# Minibinder variants against a Pseudomonas DUF1795 protein

An arginine projecting from a leucine-rich helix marked this site on a DUF1795 domain-containing protein from Pseudomonas. Beside that helix lay a sheet of mixed polar and hydrophobic residues.

Target sequence: MARYLTQDLNVDLGDEMPEDTTLNMLQFRERQTTLVIARSALPEHQTLDEAYAFQLDLLHKRLAALTCTDPVTVFIGKDKPVEGREAVLQFTHANKPMYQLQLACQLPGQQRLLVLNYSKHSALSEADIGHWRAIKDSLHFA

Starting binder, 79 residues: QTRLERLRDRIRANLFQLIAIMKYMFGDDEDDEDLGFDFDAFESDEDIVEAMAAFFREEAGDDAEQYLTFFSGFAPPAQ

The predicted pose of the binder on its target:
Amino acid sequence: MARYLTQDLNVDLGDEMPEDTTLNMLQFRERQTTLVIARSALPEHQTLDEAYAFQLDLLHKRLAALTCTDPVTVFIGKDKPVEGREAVLQFTHANKPMYQLQLACQLPGQQRLLVLNYSKHSALSEADIGHWRAIKDSLHFA
Amino acid sequence: QTRLERLRDRIRANLFQLIAIMKYMFGDDEDDEDLGFDFDAFESDEDIVEAMAAFFREEAGDDAEQYLTFFSGFAPPAQ
Repeated sequence: MARYLTQDLNVDLGDEMPEDTTLNMLQFRERQTTLVIARSALPEHQTLDEAYAFQLDLLHKRLAALTCTDPVTVFIGKDKPVEGREAVLQFTHANKPMYQLQLACQLPGQQRLLVLNYSKHSALSEADIGHWRAIKDSLHFA
Repeated sequence: QTRLERLRDRIRANLFQLIAIMKYMFGDDEDDEDLGFDFDAFESDEDIVEAMAAFFREEAGDDAEQYLTFFSGFAPPAQ
């Protein structure tokens, strides 16, 4: 039975499991941060590292002002069962800066990519980094 | 069924968010639109979907859906 919960809904979608193609944008108004959750397939010919490196290269070519740390391995979720890659990004367009913590991981046992971006218009504070860590540690993979 | 059809479906499902992202990332000064299309000039949302699909395919070919996934992270931060 596919169940879908949002802040405003708890709905039973019946027996067919839908493919979630949504882009989630969650704004933390008091913190002035945004969490974006995005999903795609990870082709069988491609590892997480290959996908991440390739996509960052494409973004660098498109966004000349983008800077990015080398991705590091992180372990996420409750009891840290899932391996991911995390980078710190900075991007400026038309004097509008963006500072971003980006996590990419492969869903366990699946050819599916999950990307979380935590961003702010100014440098991320220690409190913001703490919030990001708490989000990552709380993830429960279905 | 096809990569292109899935890309169109992904764009369609998130159209307004992707429009906002593109305007933020490639938003112009008065004289330049980096995307090469005017969102207000299209006759329908489906024409916008087609233009976006072409953009993502040109950038990343068969990996366009994955590019969209990373691209979407550049949403404007909360005020």

All structures and binding outcomes here were estimated by computation, and none was measured. Mutations refer to the binder, and each variant was compared with the template, the best design up to that point.

1. A60E with F74M was expected to reduce affinity. Binder Phe74 had rested against target Leu59, Leu63, Leu89 and Phe91, while Ala60 only grazed Leu58. A flexible methionine may have suited that hydrophobic patch less well than a ring, but the variant could not be placed reliably.

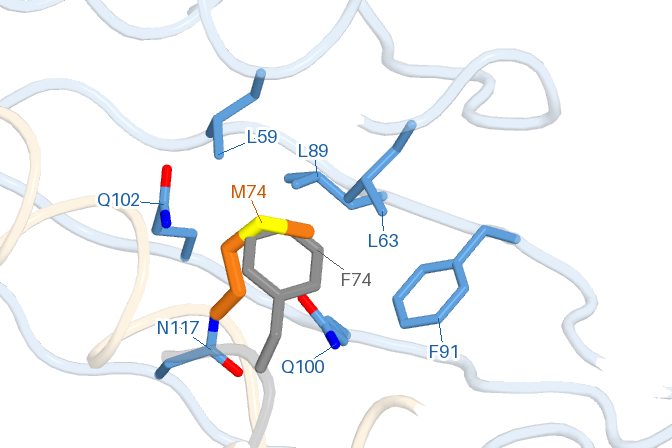
F74M near target Leu59, Leu63, Leu89 and Phe91, with the old side chain gray, the new one orange and target residues blue. Each close-up shows one of several predicted models, with close polar atoms joined by dashes; the text counts only contacts that most of the models share.

2. F26Y with T69V was predicted to destabilize the complex. Binder Phe26 had leaned on target Arg62, and Thr69 had hydrogen-bonded to target Ser40 and the Arg39 backbone. Valine keeps threonine's shape without its hydroxyl, a possible cost, although no dependable model emerged.

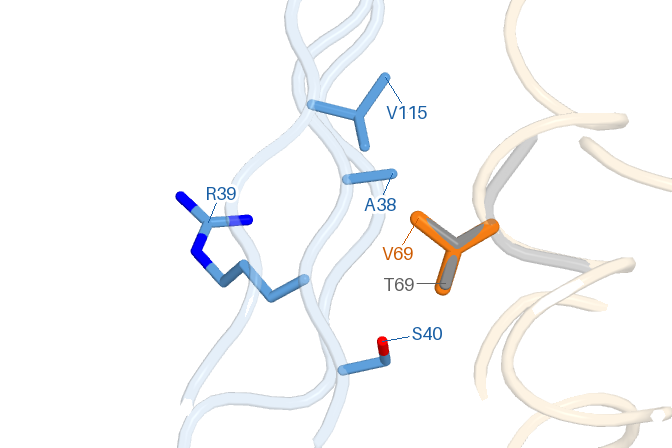
T69V beside target Ala38, Arg39, Ser40 and Val115.

3. With P77V and A78L, the modelled interface deteriorated. In the binder's tail, Pro77 had touched target His121, and Ala78 had touched Gln27 and Gln32. The pair removed a backbone constraint and added greasy bulk near polar residues, leaving the binding position uncertain.

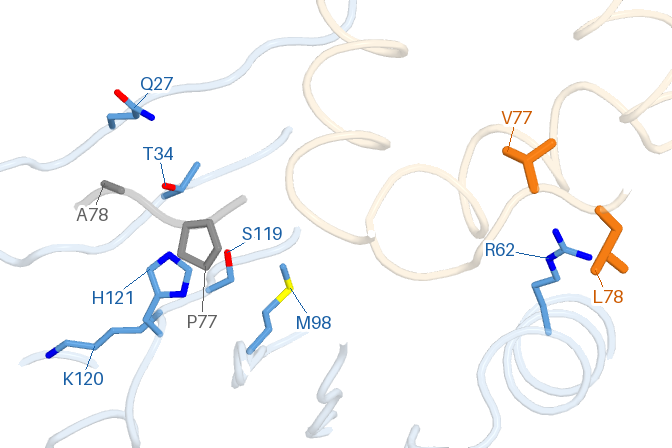
P77V and A78L laid onto the template's pose, near target Gln27, Arg62 and His121.

4. The Y24W and E59K variant was expected to be a weaker binder. Binder Tyr24 had lain against target Lys96, Met98 and His121, and Glu59 had formed a salt bridge with target Arg62. Lysine might repel that arginine, but no trustworthy structure was available to check.

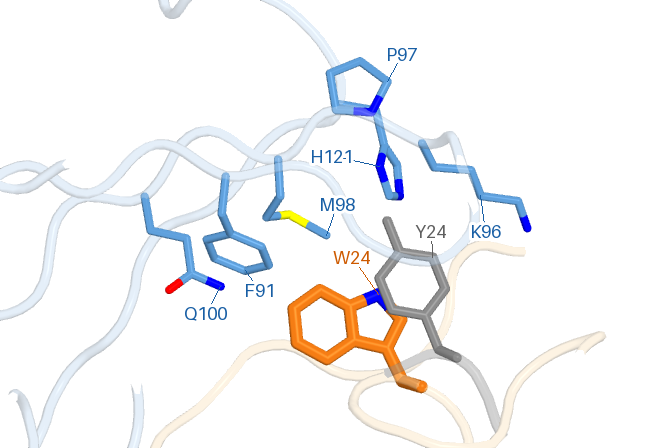
Y24W near target Lys96, Met98 and His121.

5. E59L and P77I together were predicted to destabilize the complex. Leucine could not keep the salt bridge to target Arg62, and isoleucine replaced the proline beside target His121. The new contacts were unresolved, so the cause remained open.

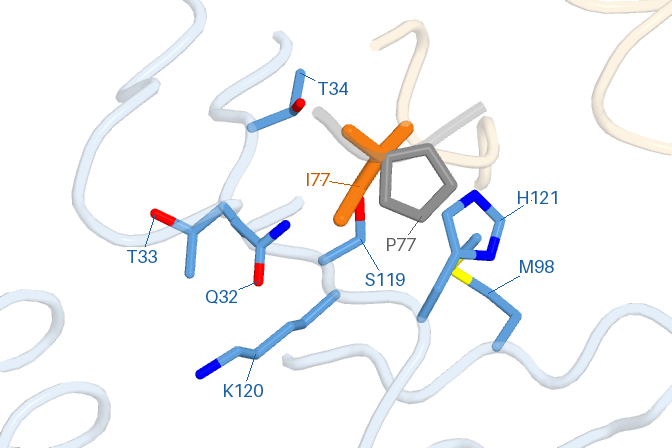
P77I near target Met98, Lys120 and His121.

6. F16P with Y67F left predicted affinity about the same, and the template stayed. Binder Phe67 kept the tyrosine's contacts with target Gln55, Leu58 and Leu59, suggesting that the hydroxyl was dispensable. Position 16 made no lasting contact before or after, though proline usually strains a helix.

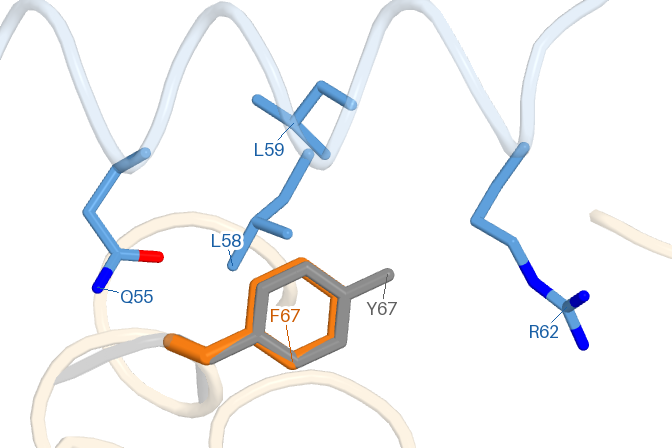
Y67F against target Gln55, Leu58, Leu59 and Arg62.

7. R6S with F26M was expected to reduce affinity. Binder Arg6 had no regular partner on the target, while Phe26 had contacted target Arg62. The variant's placement was too uncertain to explain the decline.

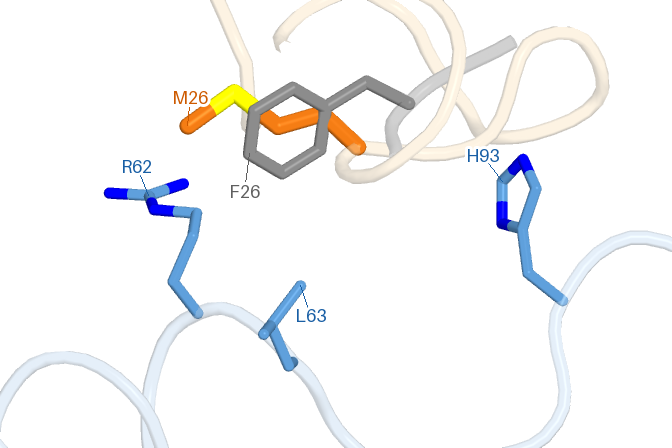
F26M near target Arg62, Leu63 and His93.

8. The modelled interface deteriorated under R10L and A60H. Binder Arg10 had touched target Thr21 and hydrogen-bonded to the Arg39 backbone, which a leucine side chain cannot do. Histidine also added bulk near target Leu58. No reliable arrangement was found, and the starting design remained the template.

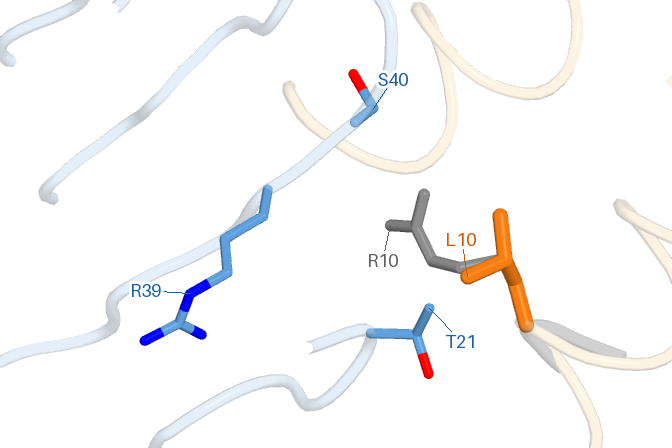
R10L beside target Thr21, Arg39 and Ser40.

9. M25Y with F71N was expected to enhance affinity greatly, and both entered the template. Binder Met25 had contacted target Leu63 and His93, whereas Tyr25 lay on Met98 and hydrogen-bonded to Gln100. Binder Asn71 sat more firmly against target Leu59 than the phenylalanine had. The whole binder shifted, bringing its first helix onto more of target Leu23 and Val36, so the gain may have been widely shared.

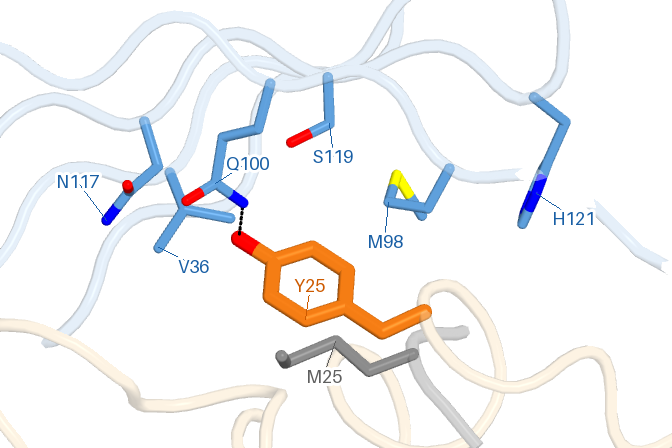
M25Y, with the old binder laid onto the new pose, near target Val36, Met98 and Gln100.

10. N14Q with Q17F was predicted to destabilize the complex severely. Binder Asn14 had hydrogen-bonded to the backbone of target Thr21 and Leu23, and Gln17 had rested on Leu23 and Met25. Larger side chains may have upset this close fit, though the variant gave no credible structure.

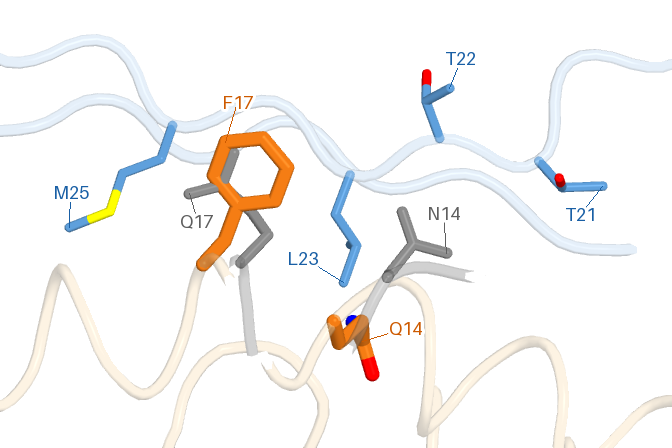
Q17F and N14Q laid onto the template's pose, beside target Thr21, Thr22, Leu23 and Met25.

11. With F26Q and L35D the modelled interface improved, and this variant became the template. Binder residue 26 traded target Leu63, Phe91 and His93 for Ala94, and residue 35 let go of His93. Binder Phe74 now reached that histidine, and Thr69 reached target Leu113. The two polar replacements perhaps allowed better packing nearby.

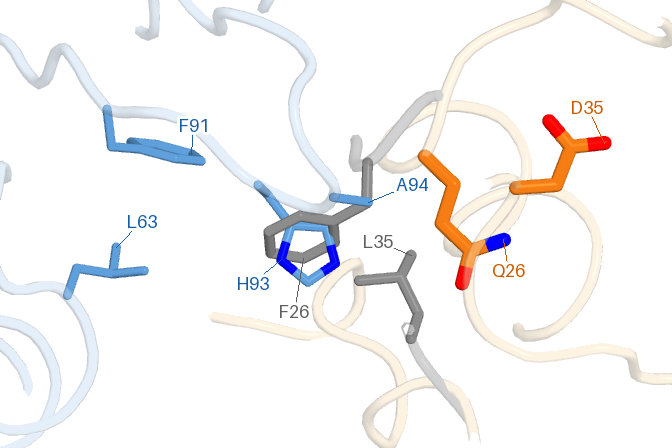
F26Q and L35D near target Leu63, Phe91, His93 and Ala94.

12. F55W with Y67F was expected to bind about as well as the template and was set aside. Binder Trp55 lost the phenylalanine's contact with target Arg62, while Phe67 added Leu59 to Gln55 and Leu58. These changes may have cancelled, or both mattered little.

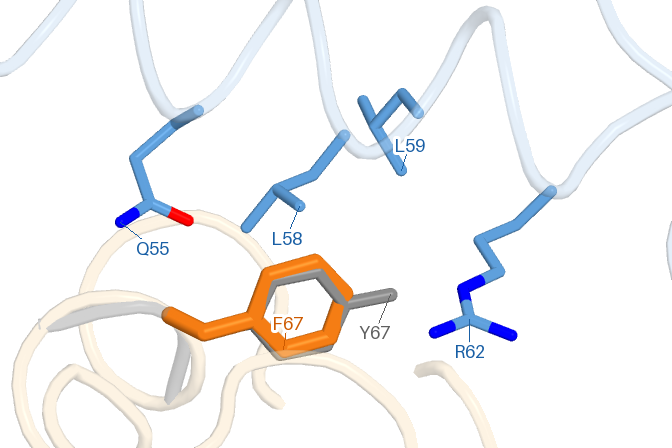
Y67F beside target Gln55, Leu58, Leu59 and Arg62.

13. The Y24W and Y67F variant was expected to be a stronger binder, and both mutations were carried forward. Binder Trp24 retained target Met25, Thr34, Met98 and His121 and spread onto Ser119 and Lys120. It hydrogen-bonded to Thr34, where tyrosine had bonded to the Ser119 backbone. Binder Phe67 only brushed target Gln55 and Leu58. The broad indole plausibly suited the sheet, though it was never tested alone and had fared poorly with E59K on the starting design.

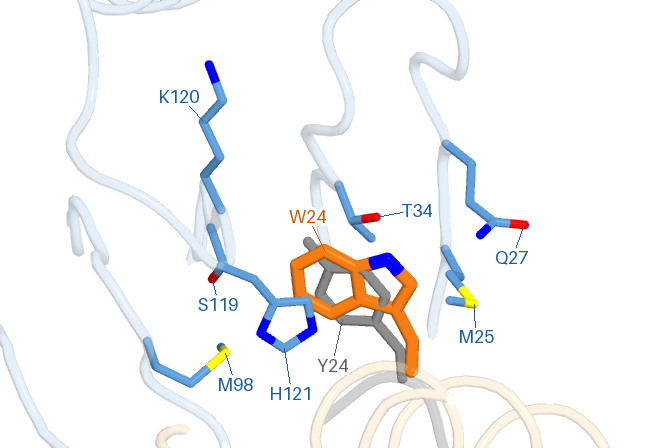
Y24W among target Met25, Thr34, Met98, Ser119, Lys120 and His121.

14. Reverting with W24Y and Y25M was expected to reduce affinity sharply. Binder Tyr24 covered less of the sheet, and Met25 touched target Phe91, His93 and Met98 but lacked the hydrogen bond to Gln100. The neighboring rings appeared important, although their separate shares were unknown.

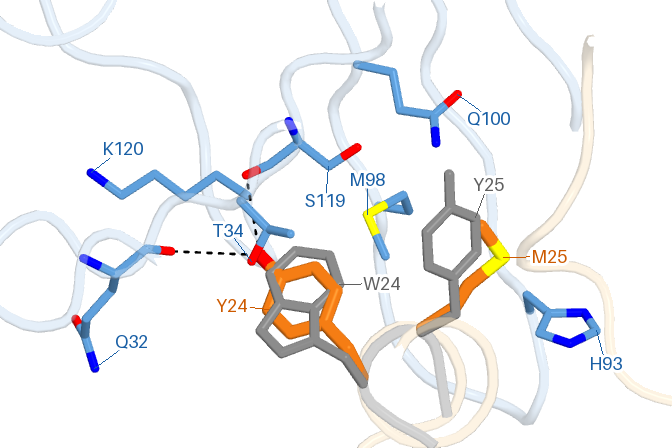
W24Y and Y25M near target Thr34, His93, Met98 and Gln100.

15. Q17N with D35W was predicted to destabilize the complex. Binder Asn17 hydrogen-bonded to the target Leu23 backbone but gave up glutamine's packing on Leu23 and Met25. Binder Trp35 settled on target His93 and Ala94, where aspartate had only skimmed Ala94 and Asn95. The added contacts apparently did not compensate.

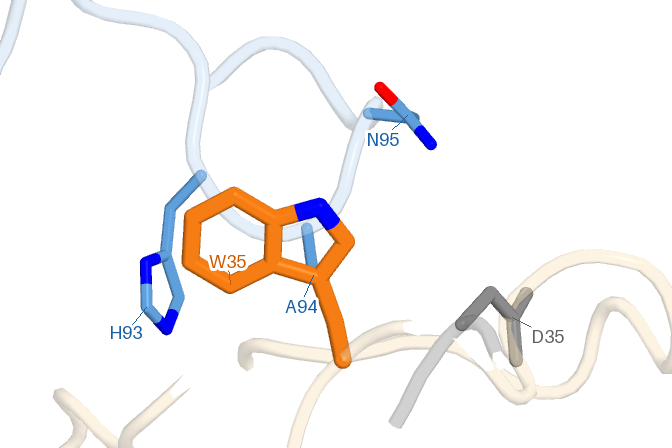
D35W, with the old binder laid onto the new pose, near target His93, Ala94 and Asn95.

16. The modelled interface deteriorated greatly with W24N and F74Q. Binder Trp24 had covered the target sheet, and Phe74 had met target Leu59, Arg62, Leu63, Phe91 and His93. Smaller amides probably could not replace that hydrophobic surface, and the binder had no well-defined placement.

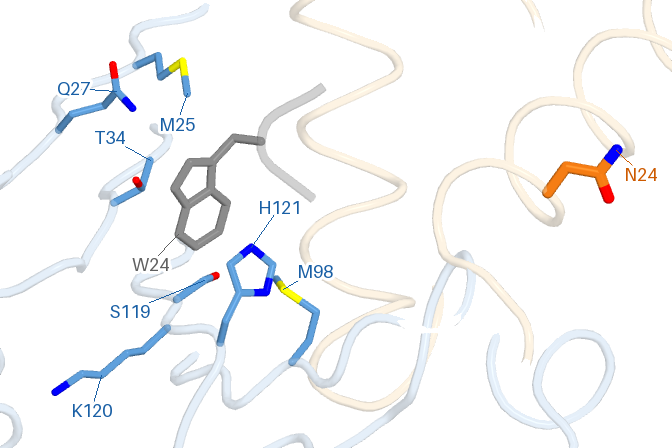
W24N laid onto the template's pose, near target Met25, Thr34, Met98 and His121.

17. M52L with E59V was expected to enhance affinity, and both were kept. Binder Val59 exchanged the salt bridge for packing against target Arg62, while residue 52 stayed clear of the target. Binder Phe67 gained target Leu59, Phe70 gained Ala51, and Asn71 hydrogen-bonded to Gln55. The charge pair thus seemed dispensable here, although E59L with P77I had fared poorly on the starting design.

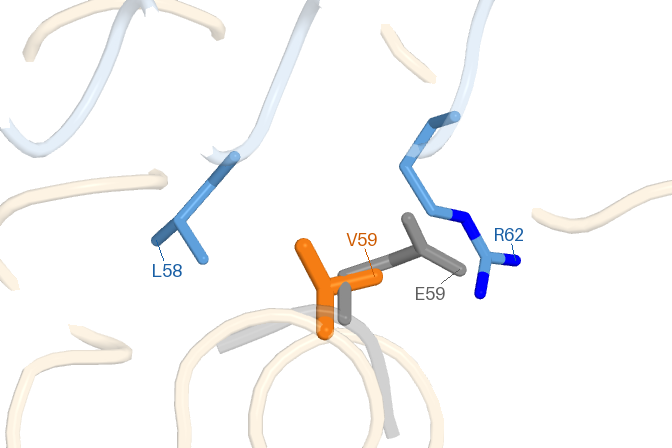
E59V beside target Leu58 and Arg62.

The best design was variant 17, carrying Y24W, M25Y, F26Q, L35D, M52L, E59V, Y67F and F71N. It had a confidently modelled interface and was expected to be a far stronger binder than the start.

Final sequence: QTRLERLRDRIRANLFQLIAIMKWYQGDDEDDEDDGFDFDAFESDEDIVEALAAFFREVAGDDAEQFLTFNSGFAPPAQ

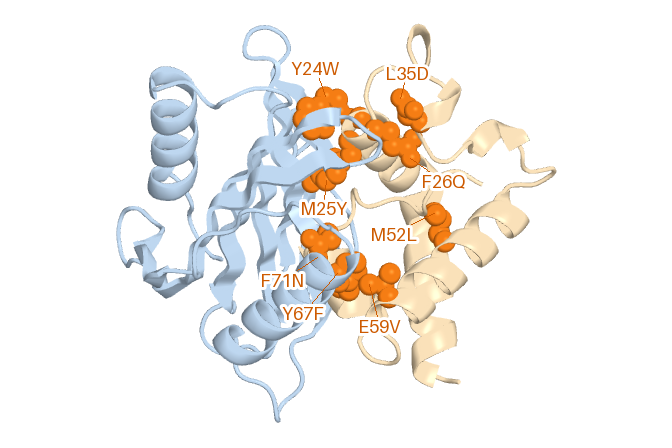
The final complex, with the target pale blue, the binder pale orange and side chains that differ from the start as orange spheres.

The predictions favored large aromatics with hydrogen-bond donors on the target sheet: binder Trp24 by target Thr34 and His121, and Tyr25 by Met98 and Gln100. The leading designs also kept binder Phe70 against target Tyr52, Leu113 and Val115, and Phe74 against Leu59 and Leu63. At the polar edge they retained binder Arg10 and Asn14, bonded to target backbone, with Gln17 over target Leu23 and Thr69 bonded to Ser40. Polar residues were accommodated at binder positions 26, 35 and 71, either ring at 67, and valine at 59 beside target Arg62.

The predictions disfavored variants that removed the rings at binder positions 24, 25 or 74, resized 14 and 17, replaced Arg10 or Thr69 with nonpolar residues, put lysine at 59, enlarged Ala60 or replaced Pro77. Because mutations always came in pairs, these preferences were inferences from combinations.